# Reading an antibody interface with a DUF1871 protein

The starting design is an antibody Fv that sits across a helical surface and the adjoining loop of a DUF1871 domain-containing protein from Actinomycetes.

Target sequence: MTTEDLDESARRQGNLRYLLNLWDPIGVADLVQDEYDCLLAPLWRRLSSGSSRADISEYLWYELEEHFGLDPAAHGVDAFANRLVALAGAWDGMTRER

Starting design: VH: QVQLQESGPGLVKPSETLSLTCTVSGFPVNSYSGHWVRQAPGKGLEWLGVINRHGNTLYNTPFTSRLTISVDTSKNQFSLKLSSVTAADTAVYYCARSDEKPFDHWGQGTLVTVSS VL: EIVLTQSPDFQSVTPKEKVTITCRASQSVYFGLHWYQQKPDQSPKLLIKHASESVSGIPSRFSGSGSGTDFTLTINSLEAEDAATYYCQQDYGSPATFGQGTKLEIK

Co-folded model of the target and the binder:
Amino acid sequence: MTTEDLDESARRQGNLRYLLNLWDPIGVADLVQDEYDCLLAPLWRRLSSGSSRADISEYLWYELEEHFGLDPAAHGVDAFANRLVALAGAWDGMTRER
Amino acid sequence: QVQLQESGPGLVKPSETLSLTCTVSGFPVNSYSGHWVRQAPGKGLEWLGVINRHGNTLYNTPFTSRLTISVDTSKNQFSLKLSSVTAADTAVYYCARSDEKPFDHWGQGTLVTVSS
Amino acid sequence: EIVLTQSPDFQSVTPKEKVTITCRASQSVYFGLHWYQQKPDQSPKLLIKHASESVSGIPSRFSGSGSGTDFTLTINSLEAEDAATYYCQQDYGSPATFGQGTKLEIK
Repeated sequence: MTTEDLDESARRQGNLRYLLNLWDPIGVADLVQDEYDCLLAPLWRRLSSGSSRADISEYLWYELEEHFGLDPAAHGVDAFANRLVALAGAWDGMTRER
Repeated sequence: QVQLQESGPGLVKPSETLSLTCTVSGFPVNSYSGHWVRQAPGKGLEWLGVINRHGNTLYNTPFTSRLTISVDTSKNQFSLKLSSVTAADTAVYYCARSDEKPFDHWGQGTLVTVSS
Repeated sequence: EIVLTQSPDFQSVTPKEKVTITCRASQSVYFGLHWYQQKPDQSPKLLIKHASESVSGIPSRFSGSGSGTDFTLTINSLEAEDAATYYCQQDYGSPATFGQGTKLEIK
């Protein structure tokens, strides 16, 4: 593992954290940046393994309902899942051209 | 249709409290975060603080002891009070809202001069 | 506090030229970097959000690029109405901070 691999991993996790705080279903990202950090590892694993948008949506739906106690229908889960899949597409680089 | 408008006295004496109100229209004040930003004459922009849609606040470090931001949902307003002002607090004061982080709408700004 | 340093502080430019303005952050702000235009005696106006995303109502000649610590605002074919001061702003860290501004004037 090179220094560049570690830097890239940190950058990807930072970008994922930023998107989670942009989504901000609880509405606290103006105050704290770590509210959604519990989602980082599970999302990173799913996105790195190529999970579909539908699988990401199911995971987020579950976390909103069971973890955060929120109504998932009120928080644009599918649109956010699309953003996450698009972010992960840039990670691969090798899936790039169509 | 989204509008923010600052109002308040344009002249404040040193050591007194600067008080401004941002009246918003086109959206409920508790649906977005409200921010205060100021700009001293000829200078850049300085973020003062935020009140989020839940009523929680965060202030820029130099202002934590002097600044209060509050919201009045019945009037669709949020407000700024800055105590113990000096000439260094002379600036144009802007209110702004944030949508997905950046400040997408700003008031026109109001000049507040601190002078005896 | 995350410091944003813009370059240049001032630039005198000719209409139709391509103009670039840079913003460097003291630590990574990832995509949390936005650009504003402020004309004399006016409030700031959002031009570019999240480093490179377009904003409704903003002419397509404005574009942004970069992530992390190095960001660029590009005006592709400058128009006379673009004479203004431009600010970058980050909201990844707390407090939110602005760059010191870049003033563009028309020759």

None of these antibodies has been made or tested, and all structures and binding effects are predictions. H: and L: mark the antibody's heavy and light chains, while target residues have no prefix. Numbering runs sequentially along each chain.

The heavy chain covers the target's loop. H:S33 hydrogen-bonds to D30, which also touches H:V50. H:N52 and H:H54 bond to the backbone of G27 and I26 respectively, and H:N56 and H:L58 rest against L31.

On the helical surface, H:E100 and H:K101 meet L22, and H:E100 forms a salt bridge with R83. L:Y30 lies along R11, G14 and N15, while L:F31, L:H50, L:D91 and L:Y92 gather around Y18.

## 1. H:V50→N and L:D91→M

Would H:V50→N with L:D91→M make predicted binding worse or better? Worse, so the starting design stays.

Asparagine puts a polar amide where valine touches D30, and methionine cannot reproduce aspartate's hydrogen bond to Y18. Either could matter, but the candidate cannot be placed reliably on the target.

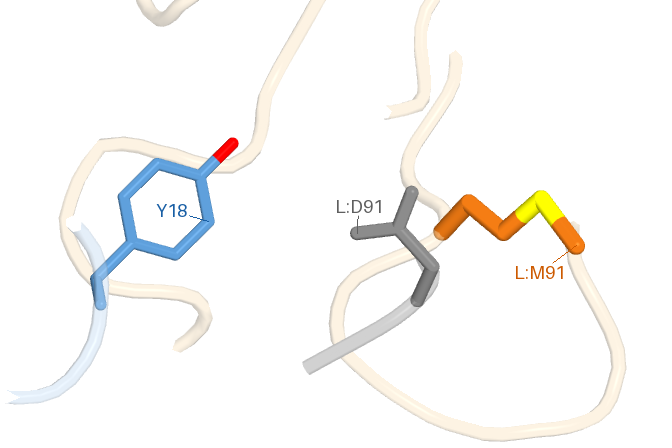
L:D91→M beside Y18, with the old side chain gray, the new one orange and the target blue. The close-ups each come from a single predicted structure, whose polar contacts are dashed; the discussion ignores those that don't recur across predictions.

## 2. H:K101→H

Is H:K101→H expected to bind better than the starting design, worse, or the same? Far worse.

Lysine lies against Y18 and L22, whereas the histidine candidate has no dependable placement. A shorter, mostly neutral ring may be a poor replacement for lysine's flexible reach and positive charge.

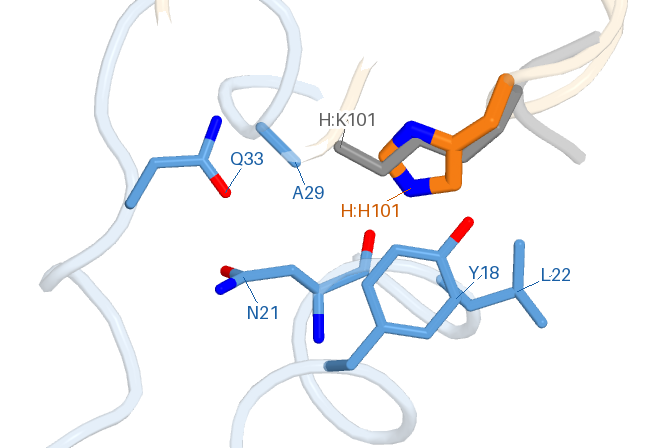
H:K101→H laid onto the earlier design's pose, near target residues Y18, L22 and A29.

## 3. H:N56→E

What does H:N56→E do to recognition of the target? Predicted recognition improves, and this becomes the best design so far.

Glutamate rests against L31 just as asparagine does, and nearby H:N52 now touches L31 too. The longer side chain may help CDR-H2 settle around that leucine. The contacts reveal no role for the added charge.

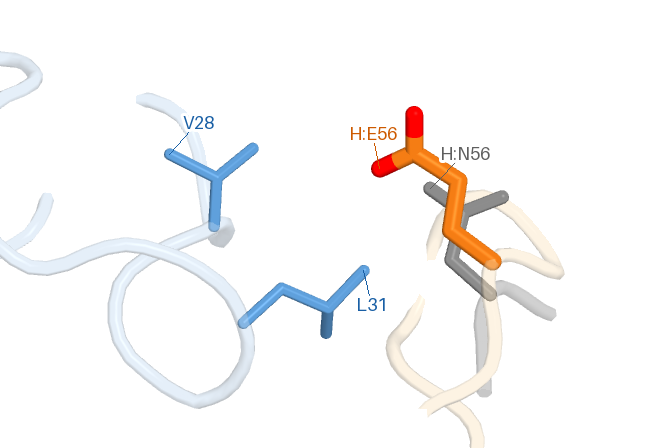
H:N56→E beside target residues V28 and L31.

## 4. L:Y92→I

Say we introduce L:Y92→I: gain, loss, or no real change in binding? No real change is predicted, and tyrosine stays.

Both side chains lean on Y18, suggesting that this CDR-L3 contact does not require an aromatic ring. Meanwhile, Y18 switches its hydrogen bond from L:D91 to L:H50, which may be an even trade.

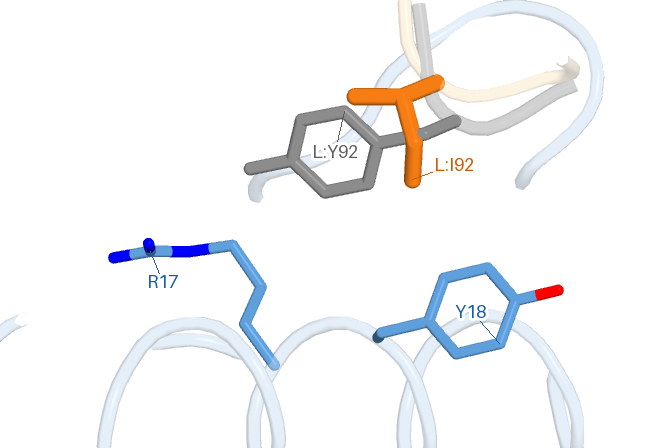
L:Y92→I near target residues R17 and Y18.

## 5. H:L58→F

Hypothetically, would H:L58→F make binding worse or better? Far worse, by prediction.

The antibody's leucine meets the target's L31, but with phenylalanine no trustworthy complex emerges. Since both residues are hydrophobic, the likely problem is shape: a broad, rigid ring may not fit where a branched chain does.

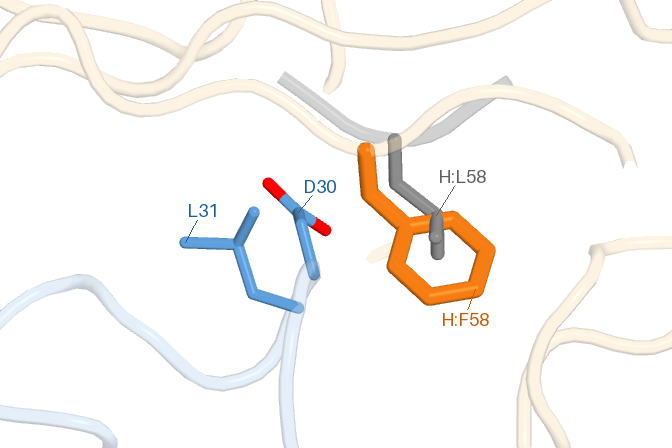
H:L58→F beside target residues D30 and L31.

## 6. L:H50→V and L:D91→M

Is a candidate with L:H50→V and L:D91→M better than the best design so far, worse, or the same? Its computed binding is about the same, and neither substitution is kept.

Valine preserves histidine's contact with L22. Methionine only grazes Y18, which hydrogen-bonds to L:H34 instead of aspartate. L:F31 leaves Y18, touches the target's L87 and gains a backbone hydrogen bond with N15. The light chain seems able to compensate, which hints, without proof, that H:V50→N is the costlier part of candidate 1.

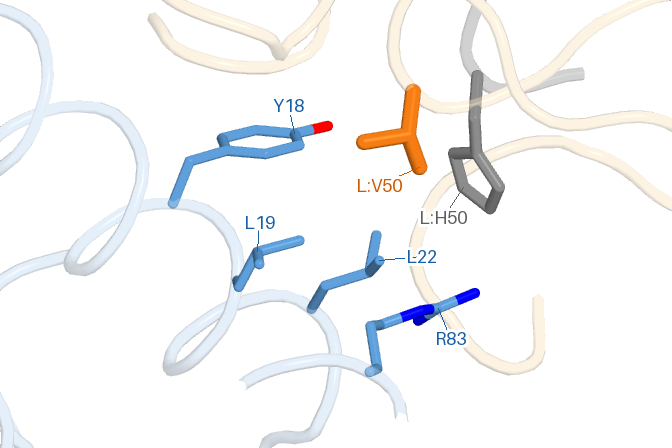
L:H50→V among target residues Y18, L19, L22 and R83.

## 7. H:V50→I and H:E56→Y

How do H:V50→I and H:E56→Y together affect recognition? It is predicted to suffer badly.

Valine and glutamate touch D30 and L31 respectively, and both replacements are larger. Crowding between CDR-H2 and the target's loop is plausible, but the new arrangement is uncertain and neither substitution can be blamed alone.

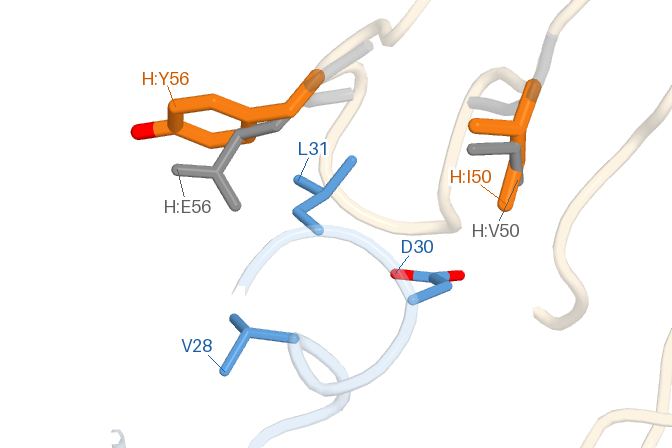
H:V50→I and H:E56→Y near target residues V28, D30 and L31.

## 8. H:E100→I and H:K101→F

Suppose we build in H:E100→I and H:K101→F: gain, loss, or no real change? A large predicted loss.

Both original CDR-H3 residues touch L22, and glutamate also pairs with R83. Isoleucine cannot make that salt bridge, while phenylalanine replaces a flexible, charged chain with a ring. No convincing complex results, so we can only infer that hydrophobicity does not make up for what this pair supplies.

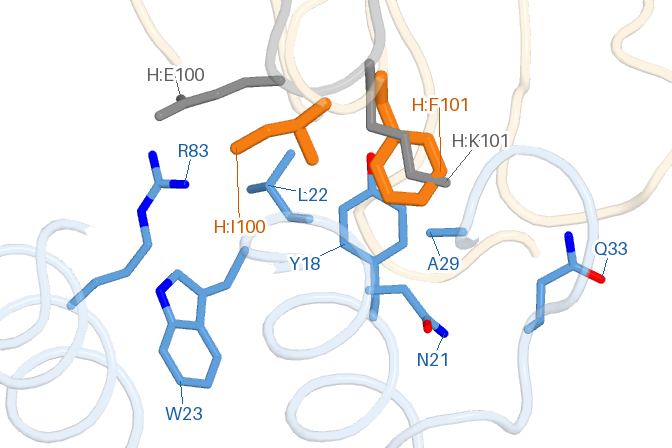
H:E100→I and H:K101→F with target residues including Y18, L22 and R83.

## 9. H:H54→Y

Would H:H54→Y leave the antibody worse or better at binding? Worse, in the prediction.

Tyrosine keeps the hydrogen bond to the I26 backbone and presses against I26 and G27. However, H:N52 loses its bond to the G27 backbone. The bigger ring may gain contact at the expense of its neighbour's fit.

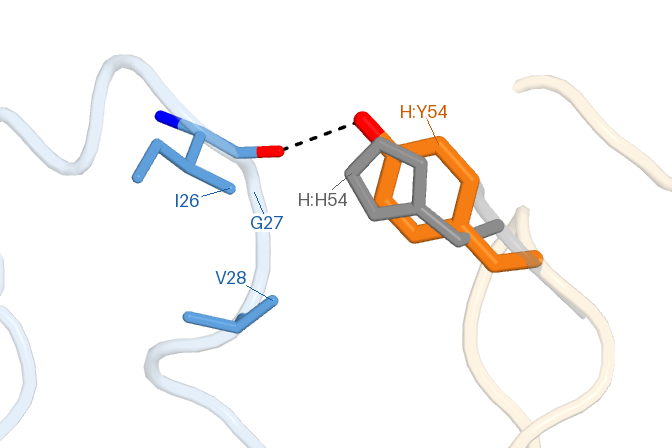
H:H54→Y beside target residues I26, G27 and V28.

## 10. H:S33→V

Does H:S33→V come out better than the best design so far, worse, or the same? Modelled binding is about the same, so serine stays.

A hydrogen bond from CDR-H1 to D30 gives way to simple packing. H:V50 also loses touch with D30, and H:E100 with L22. Serine's bond appears dispensable, though the contacts do not explain why these losses cost so little.

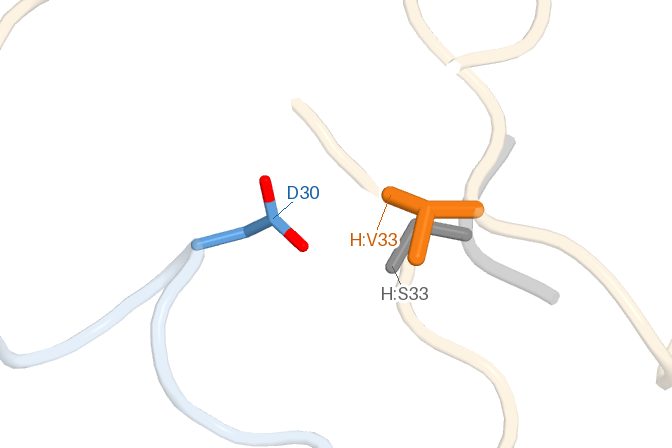
H:S33→V beside target residue D30.

## 11. H:P102→A and L:D91→A

What happens to recognition with H:P102→A and L:D91→A? It is predicted to improve greatly, and both substitutions are carried forward.

Neither proline nor alanine at H:102 makes lasting contact with the target. At L:91, alanine only brushes Y18, whose hydrogen bond passes from aspartate to L:H50. Removing the carboxylate may avoid the cost of burying a charge, and removing proline may let CDR-H3 relax. The two arrive together, so the credit belongs to the pair.

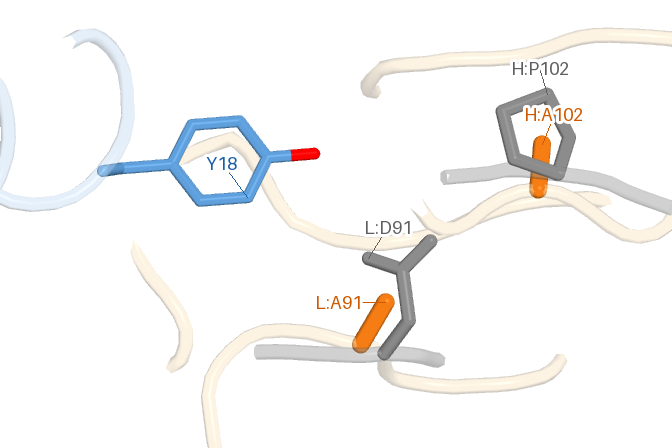
L:D91→A and H:P102→A with target residue Y18.

## 12. L:G93→Y

Say we add L:G93→Y: gain, loss, or no real change? A predicted gain, giving a new best design so far.

Glycine has no lasting contact here, whereas tyrosine reaches Q33. Its neighbours engage as well: L:Y92 touches G14 and hydrogen-bonds to its backbone, and L:S94 bonds to the backbone of D30. Replacing flexible glycine may steady CDR-L3 while the ring adds contact surface.

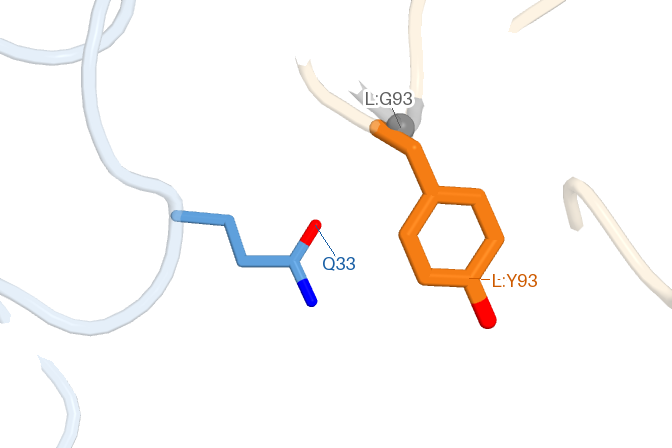
L:G93→Y beside target residue Q33.

## 13. L:Y30→R

Would L:Y30→R make expected binding worse or better? Far worse.

Tyrosine in CDR-L1 covers R11, G14 and N15, while arginine meets G14 and Y18. L:F31 loses L19, L:H50 stops packing against Y18, and L:Y92 loses its bond to G14. New heavy-chain contacts with D24, A29 and L31 apparently cannot compensate. The flat ring probably suits the shallow surface over G14, and a positive charge may be unwelcome near R11.

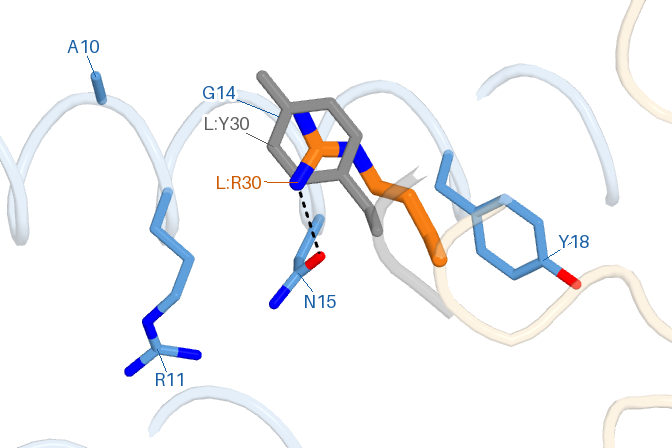
L:Y30→R near target residues R11, G14, N15 and Y18.

## 14. H:S98→L

Is H:S98→L better than the best design so far, worse, or the same? Its predicted binding is worse.

Serine and leucine both merely skim D30. The difference appears further along CDR-H3, where H:K101 gains contact with Y18 but loses its hydrogen bond to the A29 backbone. Leucine's bulk may nudge the lysine out of a more useful position.

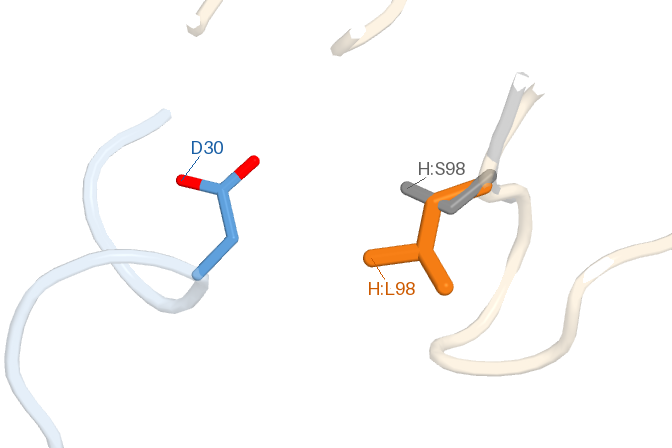
H:S98→L near target residue D30.

## 15. L:A91→Q

How should we expect L:A91→Q to affect recognition? Predicted recognition suffers.

Alanine scarcely reaches Y18, while glutamine makes a hydrogen bond to D30. Next door, L:Y92 loses its packing against G14. The new bond may not repay the cost of fitting a larger polar group into this space and stripping away its water.

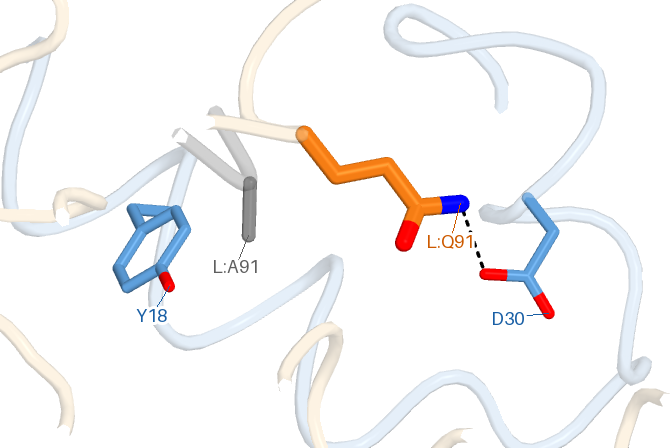
L:A91→Q with target residues Y18 and D30.

## 16. H:N52→Y and L:Y30→H

Suppose we combine H:N52→Y and L:Y30→H: gain, loss, or no real change? A large computed loss.

Asparagine bonds to the G27 backbone and touches L31, a spot where tyrosine may be too bulky. On the light chain, histidine offers less surface to R11, G14 and N15. The candidate's position on the target is uncertain, and the two effects cannot be separated.

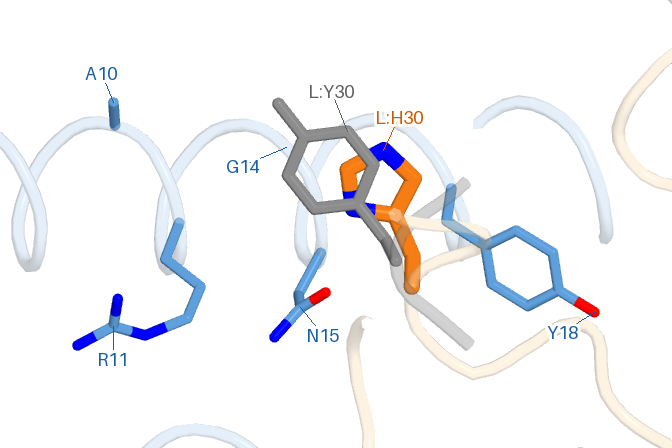
L:Y30→H near target residues R11, G14 and N15.

## 17. H:H54→F

Hypothetically, would H:H54→F make binding worse or better? The prediction is worse.

Phenylalanine lies against I26 and G27, but its ring cannot make histidine's hydrogen bond to the I26 backbone. H:R53 also loses its bond to the P25 backbone. Because tyrosine keeps the I26 bond and still fares worse, histidine's compact size probably matters alongside its polarity.

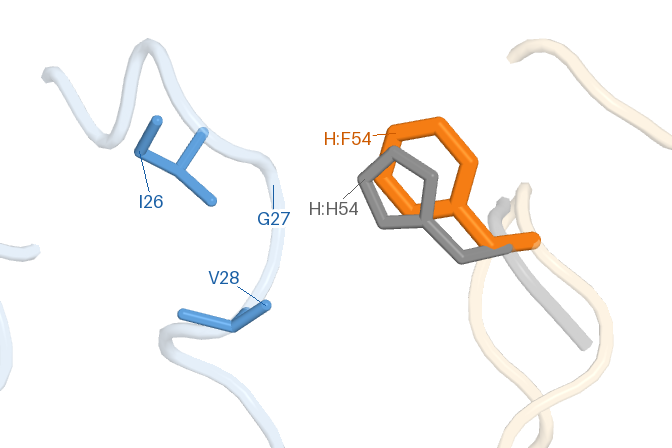
H:H54→F beside target residues I26, G27 and V28.

## 18. L:G32→K and L:S94→G

With L:G32→K and L:S94→G, is binding better, worse, or the same? It is predicted to be far worse than in the best design so far.

L:G32 sits just within reach of Y18, perhaps leaving little room for lysine. L:S94 bonds to the D30 backbone, and glycine there could loosen CDR-L3. With no reliable structure for this candidate, either explanation remains possible.

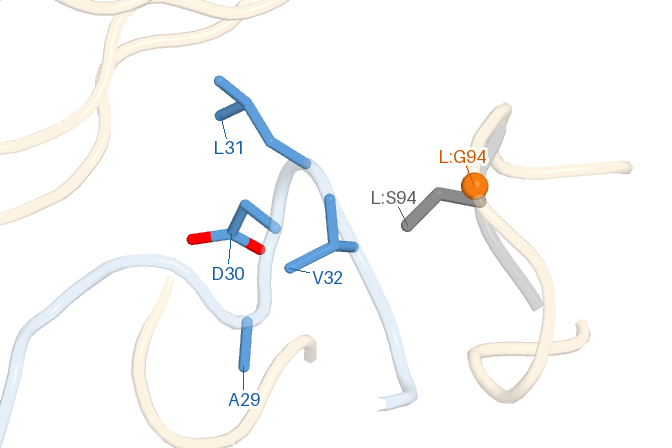
L:S94→G laid onto the earlier design's pose, beside target residues A29, D30, L31 and V32.

## The best design and what the target favors

Candidate 12 is the best overall. It carries H:N56→E, H:P102→A, L:D91→A and L:G93→Y, and is predicted to bind far better than the start, with a confidently modelled interface.

Final design: VH: QVQLQESGPGLVKPSETLSLTCTVSGFPVNSYSGHWVRQAPGKGLEWLGVINRHGETLYNTPFTSRLTISVDTSKNQFSLKLSSVTAADTAVYYCARSDEKAFDHWGQGTLVTVSS VL: EIVLTQSPDFQSVTPKEKVTITCRASQSVYFGLHWYQQKPDQSPKLLIKHASESVSGIPSRFSGSGSGTDFTLTINSLEAEDAATYYCQQAYYSPATFGQGTKLEIK

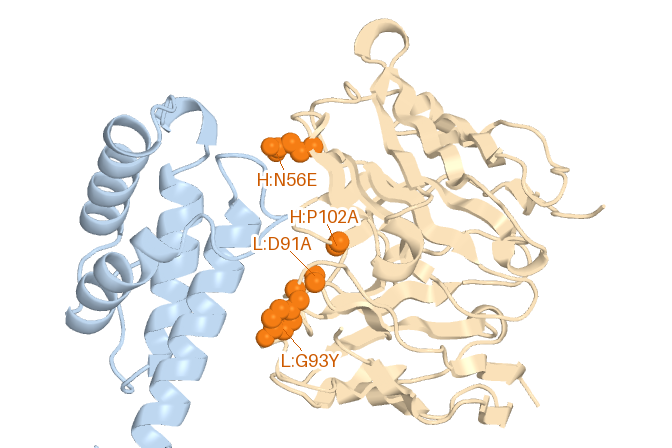
The final complex, with the target pale blue, the antibody pale orange and side chains that differ from the start as orange spheres.

So what does this target want from a binder? On its helical surface, the predictions favor tyrosine at L:30 over R11, G14 and N15, with L:F31, L:H50 and L:Y92 around Y18. They also favor long, charged side chains at H:100 and H:101, which touch L22 while reaching R83 and the A29 backbone respectively. L:E53 pairs with R83 as well.

Along the target's loop, they favor compact polar residues, H:N52 and H:H54, that bond to exposed backbone, together with leucine at H:58 against L31. Glutamate is preferred at H:56, although its own contact with L31 does not persist in the final design. Tyrosine at L:93 extends the interface to Q33, and small residues suit H:98 and L:91, where alanine is favored in combination with H:A102.

H:33, L:50 and L:92 tolerate the aliphatic replacements tried, at least in the earlier designs. The predictions argue against large rings in CDR-H2, rings in place of H:K101, arginine at L:30, and substitutions that gain a contact while disturbing the hydrogen bonds their neighbours make to the target's backbone.